The starting design is a 66-residue helical minibinder set against a putative acetyltransferase from Oceanicaulis.

Target sequence: MPETTLTRLEPDQFDAVNAMILRSKAFWGYDADMMAKMETVLRLDPAAAAEGRAIAAWQAGAPMGLAQISAPYEAEGGFAVMLDLLFIAPEAIGSGLGKQLYDWALDQARMADAVSLHILSDPNARGFYTAMGASFVEDRPSKLIPDRVLPWLEHRLT

Starting binder: MPIYKTEEFRRQIREAYRESVSALADYIYEQLKDDIDDLFDALPFARDELGMSSSDFNELVANLVW

Modelled complex:
């Protein structure tokens, strides 16, 4: 098994990681026309990377995963952190990397004294997040895709 | 000039965002639902114009296109 290295992102890595994000999203069944439009909005945030709120996973120099979290924000009962992005390269699915990245996000949220991690999940990923310990809160509708809802999930840290 | 680059659009998104991310999503949708390419281009434009946090931008994108 190739060794996995988790590192903070540097600007010269953004293009490779953003390409991996798009490959991961396309793998789960979005059509090519929608994927072309998604490129403008589905990218890591350079400010999050600069502030240590993003982590990339590497195997043999290739990007295999990304997690990005928000800065803490006020929510009921204290501060919350949102899991902005969690993506695994298609060839790394089932490798345990998703859990590693999710656990990183939990650790970061705890170090920020957050009381919860919030997740607005792709429907295809709900099972993964609930297996990791997140709880369903409600469905949020998608405006452009009829009858599509996104599960809003919460992982309580207290 | 795309509608989302007009001064009226800039004014309106500031007012909507002051209320909520949901109100912002509603305004952008109602203005641009008939031009999907402009809708997708308006999202990073609005993020930059409004100085949105990553969590607010994630919620905006999810409300509209996810």
């Amino acid at each position: 098994m190739p060794e996995t290295t988790l590192t903070r992102l540097e600007p010269d890595q953004f293009d490779a990681v953003n390409a991996m994000i798009l490959r991961s999203k396309a793998f789960w069944g979005y059509d090519a026309d929608m994927m072309a439009k998604m490129e403008t909005v589905l990218r890591l945030d350079p400010a999050a990377a600069a502030e240590g709120r993003a982590i990339a996973a590497w195997q043999a120099g290739a990007p295999m995963g990304l997690a990005q979290i928000s800065a803490p924000y006020e929510a009921e009962g204290g501060f919350a952190v949102m899991l902005d992005l969690l993506f695994i390269a298609p060839e790394a699915i089932g490798s345990g990397l998703g859990k590693q990245l999710y656990d990183w996000a939990l650790d970061q949220a705890r170090m920020a004294d957050a009381v919860s991690l919030h997740i607005l999940s792709d429907p295809n990923a709900r099972g993964f997040y609930t297996a990791m310990g997140a709880s369903f809160v409600e469905d949020r509708p998608s405006k452009l895709i009829p009858d599509r809802v996104l599960p809003w999930l919460e992982h309580r840290l207290t | 000039m795309p509608i989302y680059k007009t001064e009226e659009f800039r004014r309106q998104i500031r007012e909507a965002y002051r209320e909520s991310v949901s109100a912002l999503a509603d305004y952008i949708y109602e203005q641009l639902k008939d031009d999907i390419d402009d809708l997708f281009d308006a999202l990073p434009f609005a993020r930059d114009e409004l100085g949105m946090s990553s969590s607010d931008f994630n919620e905006l994108v999810a409300n509209l296109v996810w």

All structures and binding outcomes here come from computation, not experiment.

The binder engages the target with three helices. From helix 2, Asp26 forms a salt bridge with target Lys143, and Tyr29 rests on target Lys143 and Leu144. From helix 3, Asp37 pairs with target Lys37, while Phe40 lies among target Met34, Lys37, Met38 and Val41. Helix 4 runs from target Tyr73, Met82 and Asp84 to the loop carrying Lys143 and Leu144, where the two backbones hydrogen-bond. The binder's last residue, Trp66, sits against target Met38, Leu42 and Leu150.

## Variant 1: position 40

With p.Phe40Pro, the design is expected to be a weaker binder, so the start remains the current lead. The variant has no reliable predicted pose. Proline removes the ring from the target's Met34, Met38 and Val41 patch and, lacking a backbone NH, may also distort helix 3.

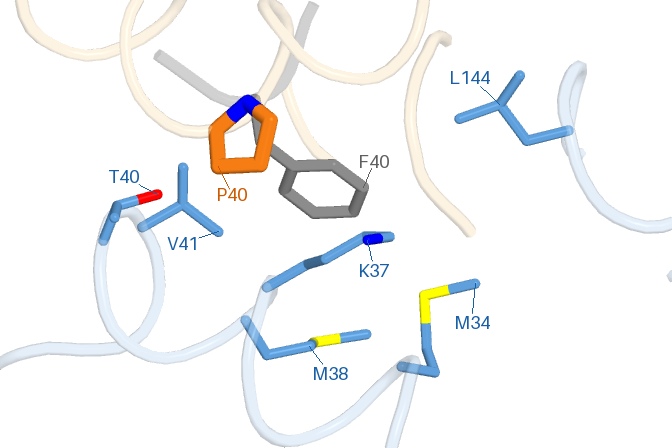
Binder p.Phe40Pro, overlaid on the earlier pose, with the old side chain gray, the new one orange, and target residues including Met34, Met38 and Val41 blue. In every panel, a dashed line is a polar contact in that particular model; only those that persist from model to model count as bonds in the text.

## Variant 2: positions 55, 57 and 65

Combining p.Ser55Gln, p.Phe57Val and p.Val65Leu in helix 4 is expected to give a weaker binder. In the current lead, Ser55 meets target Tyr73 and Met82, Phe57 grazes target Val41, and Val65 leans on target Leu144. The variant cannot be placed with confidence, and the responsible substitution is unclear.

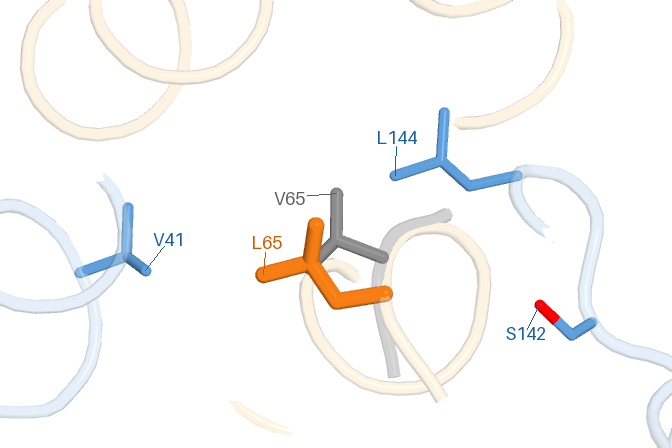
Binder p.Val65Leu beside target Val41, Ser142 and Leu144.

## Variant 3: position 59

The p.Glu59Gln variant is expected to be a stronger binder and becomes the current lead. On helix 4, the glutamate only brushes target Arg140, whereas glutamine settles against target Met82. A neutral amide of similar length plausibly lies more comfortably on methionine than a charged carboxylate does.

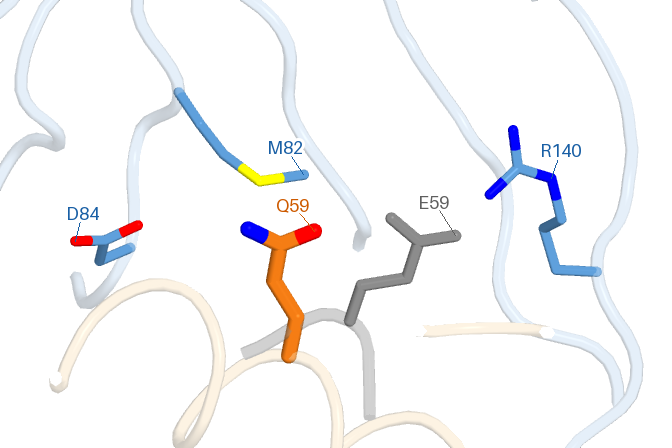
Binder p.Glu59Gln with target Met82, Asp84 and Arg140.

## Variant 4: positions 26, 55 and 62

Together, p.Asp26Asn, p.Ser55Gly and p.Ala62Asp are expected to make a much weaker binder. No trustworthy pose emerges, but each is a possible cause. Asn26 cannot form the salt bridge to target Lys143, glycine can loosen a helix, and Asp62 puts a charge where alanine touches hydrophobic target Leu120.

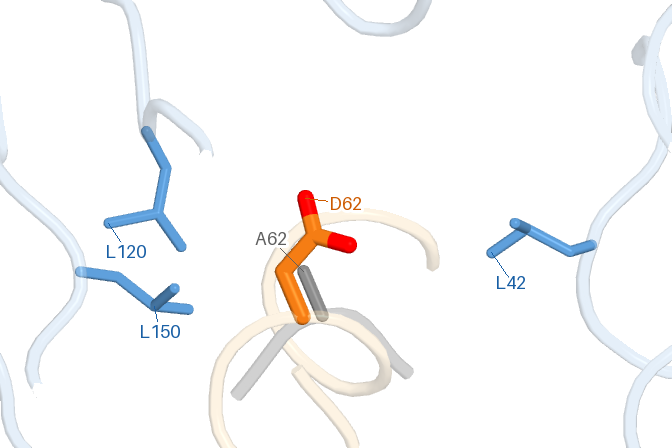
Binder p.Ala62Asp among target Leu42, Leu120 and Leu150.

## Variant 5: position 59

Applying p.Gln59Asn yields what is expected to be a weaker binder, and Gln59 stays. The pose is uncertain, but asparagine is one methylene shorter and may fall short of target Met82. Taken with the glutamate result, this suggests that both reach and neutrality matter.

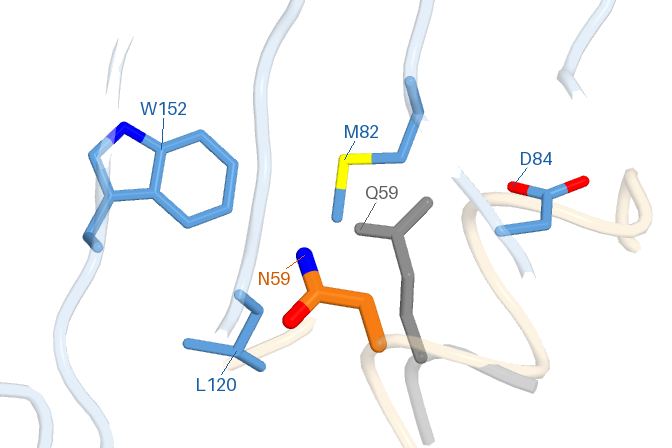
Binder p.Gln59Asn near target Met82, Asp84, Leu120 and Trp152.

## Variant 6: positions 29, 40 and 63

The variant carrying p.Tyr29Glu, p.Phe40Asp and p.Asn63Val is expected to be a far weaker binder. Its placement is unresolved. Acids replace the rings that cover target Leu144 and the Met38 patch, and burying those charges would probably be costly. Binder Asn63 bonds to target Lys143 through its backbone, so valine's role is harder to judge.

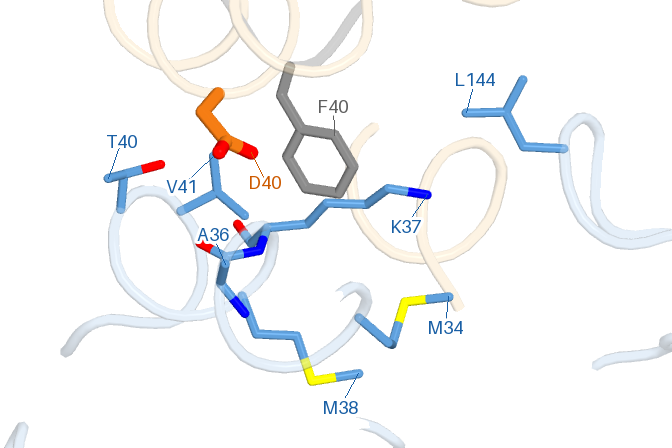
Binder p.Phe40Asp with target Met34, Lys37, Met38 and Val41.

## Variant 7: position 64

After p.Leu64Val, the design is expected to be a much stronger binder, and it takes over as the current lead. This position, near the end of helix 4, keeps its backbone hydrogen bond to target Leu144 but stops pressing on target Lys143.

Elsewhere, binder Asp26 now lies against that lysine, Phe40 reaches target Leu144 as binder Leu39 loses its packing there, and Asn58 hydrogen-bonds to the backbone of target Asp84. The smaller side chain may let the whole binder seat better.

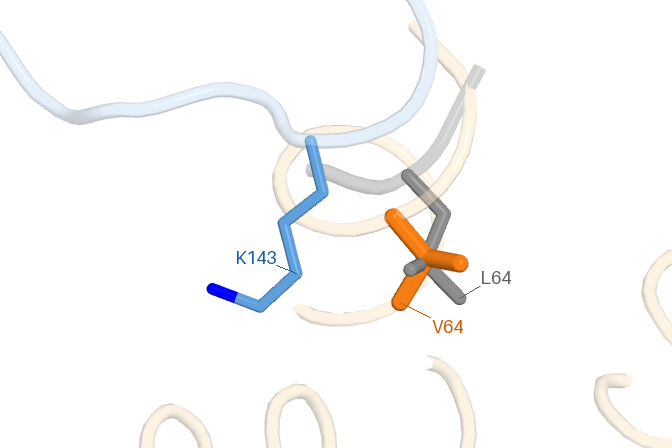
Binder p.Leu64Val next to target Lys143.

## Variant 8: position 43

Introducing p.Leu43Trp is expected to produce a far weaker binder. Leu43, on helix 3, fits against target Val41, and the tryptophan version finds no dependable pose. The indole is probably too bulky for that space.

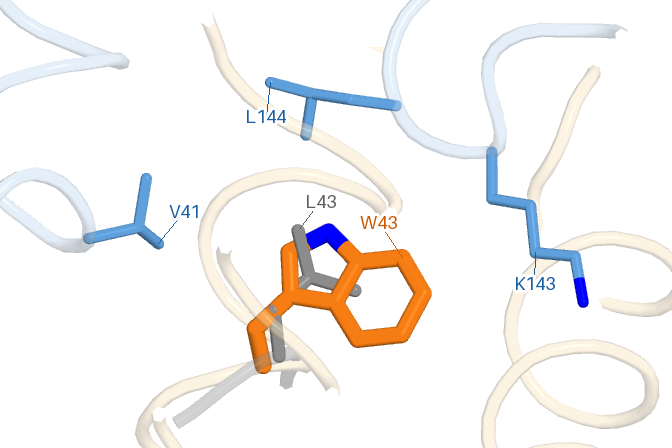
Binder p.Leu43Trp with target Val41, Lys143 and Leu144.

## Variant 9: position 29

With p.Tyr29Phe, expected binding is about the same, and the current lead keeps tyrosine. Phenylalanine still covers target Lys143 and Leu144, although binder Asp26 loses its packing against the lysine. The hydroxyl appears dispensable.

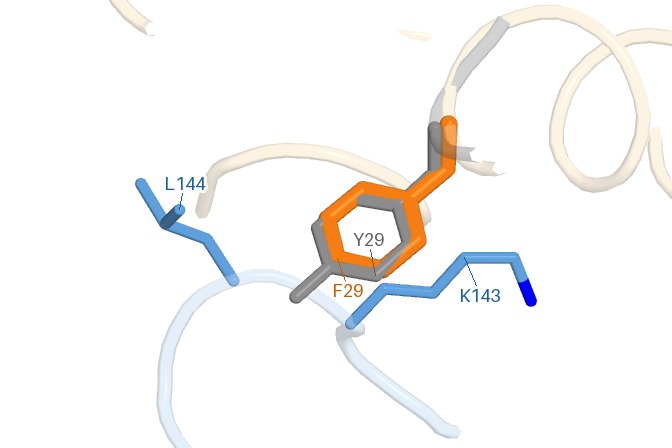
Binder p.Tyr29Phe beside target Lys143 and Leu144.

## Variant 10: position 29

The p.Tyr29Gln variant is expected to be a much weaker binder. It has no reliable pose to inspect. Since phenylalanine serves as well as tyrosine, the likely loss is a broad ring face against target Leu144 and the aliphatic stem of Lys143.

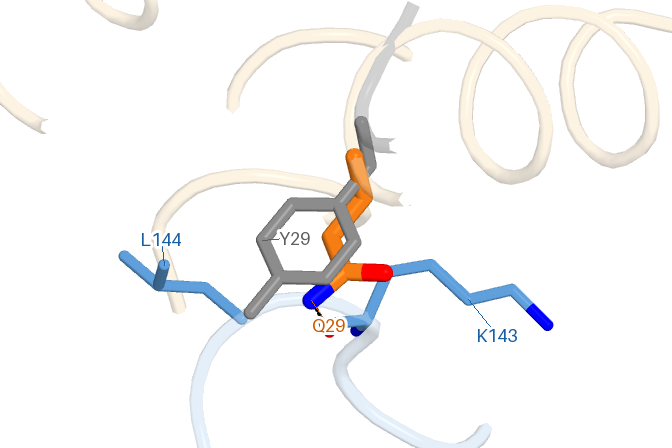
Binder p.Tyr29Gln beside target Lys143 and Leu144.

## Variant 11: position 41

The substitution p.Asp41Ala leaves expected binding essentially unchanged and is not adopted. Both side chains merely skim target Thr40, suggesting a peripheral position on helix 3. Binder Asp26 again loses its packing on target Lys143 at no apparent cost.

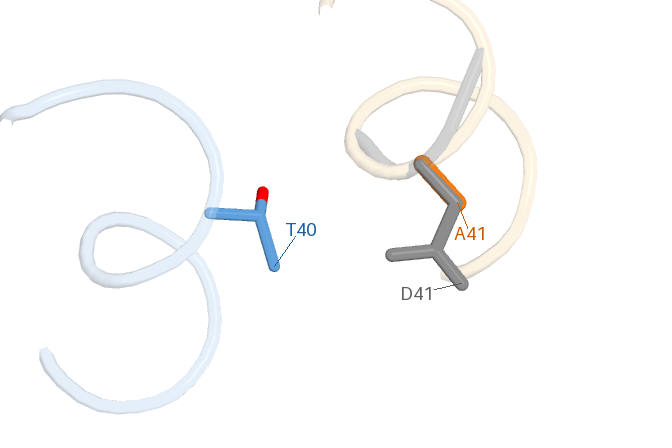
Binder p.Asp41Ala near target Thr40.

## Variant 12: positions 22, 36 and 66

Made together, p.Ser22Asp, p.Ile36Leu and p.Trp66Phe are expected to give a stronger binder, and all three enter the current lead. On helix 2, Asp22 forms a salt bridge with target Arg140, where serine has no lasting partner. Leu36 keeps the contact with target Lys37 but gives up Leu144.

At the C-terminus, Phe66 retains target Leu42 and the backbone hydrogen bond to Arg148, while trading target Lys25 and Leu150 for Met38. The new charge pair is an appealing explanation, but this variant cannot apportion the credit.

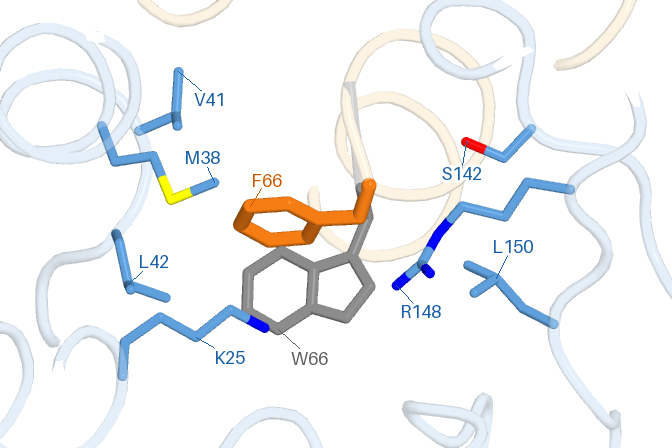
Binder p.Trp66Phe among target Lys25, Met38, Leu42, Arg148 and Leu150.

## Variant 13: position 1

With p.Met1Pro, the binder is expected to be neither stronger nor weaker, so methionine stays. Neither residue makes a persistent target contact from the N-terminal loop, which fits the lack of effect.

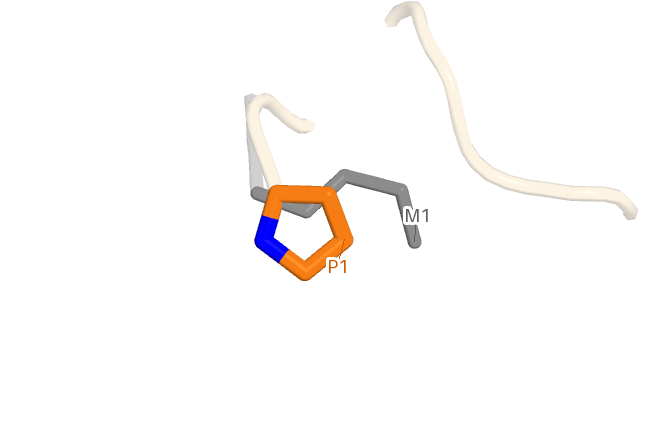
Binder p.Met1Pro, with no target residue close enough to show.

## Variant 14: positions 41, 55 and 63

The combination of p.Asp41Ala, p.Ser55Gly and p.Asn63Leu is expected to bind about as well as the current lead, which stands. Leu63 keeps the backbone bond to target Lys143 and exchanges asparagine's additional hydrogen bond for contact with target Leu120 and Arg140. Gly55 leaves target Tyr73 and Met82 but bonds through its backbone to Asp84.

On helix 3, Ala41, Phe40 and Pro44 let go of target Thr40, and Leu36 replaces Phe40 against target Leu144. Gains and losses may simply cancel.

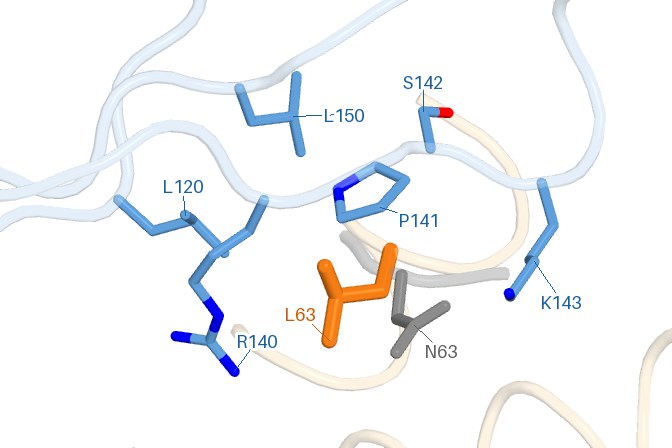
Binder p.Asn63Leu with target Leu120, Arg140 and Lys143.

## Variant 15: positions 26, 40 and 54

From p.Asp26Trp, p.Phe40Pro and p.Ser54Lys, a far weaker binder is expected. No convincing pose is found. The substitutions remove the acid paired with target Lys143, the ring on the Met38 patch and the serine that hydrogen-bonds to target Asp84. Proline was already unfavorable alone, though all three may contribute.

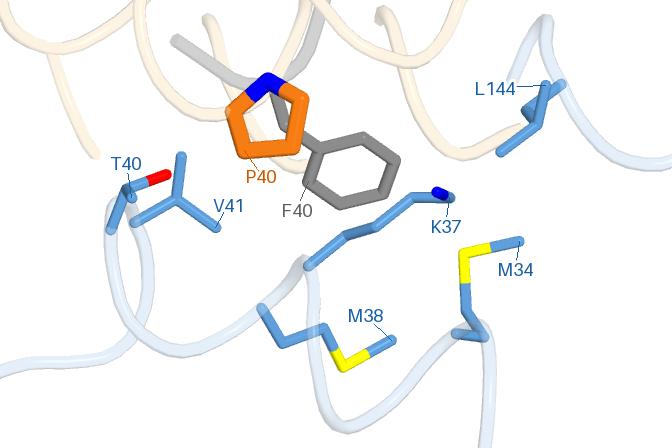
Binder p.Phe40Pro, overlaid on the earlier pose, near target Met34, Met38, Val41 and Leu144.

## Variant 16: positions 39, 40 and 43

Changing helix 3 by p.Leu39Ile, p.Phe40Leu and p.Leu43Ile is expected to make a weaker binder. Leu40 still touches target Lys37, Met38 and Val41 but misses Met34 and Leu144. Ile39 loses a faint contact with target Leu144, while Ile43 holds on to target Val41. Reduced reach at position 40 is a plausible cause, although it is not isolated, and binder Ala62 and Asn63 also lose hydrogen bonds.

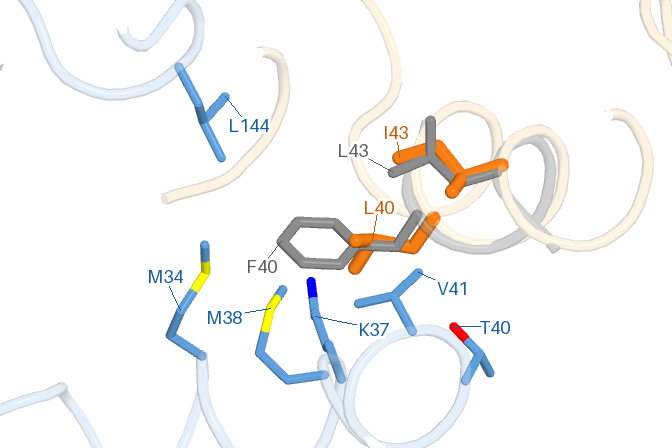
Binder p.Phe40Leu and p.Leu43Ile with target Met34, Met38, Val41 and Leu144.

## Variant 17: positions 22, 41 and 65

The variant with p.Asp22Ser, p.Asp41Val and p.Val65Leu is expected to be a weaker binder and is set aside. Ser22 gives up the salt bridge to target Arg140, and the new valine remains marginal at target Thr40. Leu65 shifts from target Leu144 to target Val41, and binder Phe40 also loses Leu144. This fits a useful role for Asp22, but the altered packing could equally be responsible.

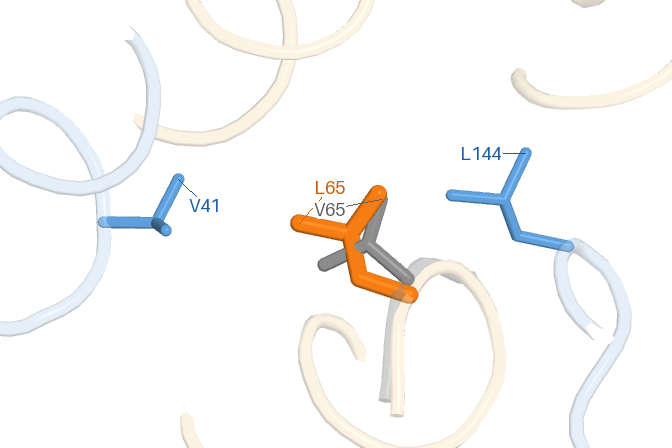
Binder p.Val65Leu with target Val41 and Leu144.

## What the target wants

The best design overall is variant 12, which carries p.Ser22Asp, p.Ile36Leu, p.Glu59Gln, p.Leu64Val and p.Trp66Phe. It is expected to be a much stronger binder than the start, and its interface is predicted with confidence.

Final binder: MPIYKTEEFRRQIREAYRESVDALADYIYEQLKDDLDDLFDALPFARDELGMSSSDFNQLVANVVF

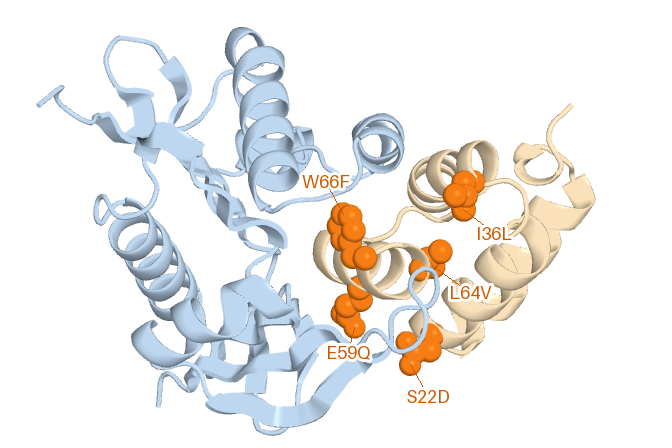
The final complex, with the target pale blue, the binder pale orange and the side chains that differ from the start as orange spheres.

The predictions favor aromatic rings at binder positions 29 and 40. Tyrosine or phenylalanine at 29 covers target Lys143 and Leu144, while Phe40 spans from the target's methionine-rich helix to Leu144. Around these rings, binder Asp22, Asp26 and Asp37 pair with target Arg140, Lys143 and Lys37, respectively, although none of these acids is tested alone.

On helix 4, the clearest preferences are for neutral, long-reaching Gln59 against target Met82 and compact Val64 where the backbones meet. The favored design also keeps small Ala62 against target Leu120, Val65 against target Leu144, and a terminal aromatic residue against target Leu42. Binder positions 1 and 41 appear to contribute little.

The predictions argue against proline at 40, glutamine at 29, asparagine at 59 and tryptophan in place of Leu43. Less directly, they also discourage placing acids at 29, 40 or 62, where the binder faces hydrophobic parts of the target.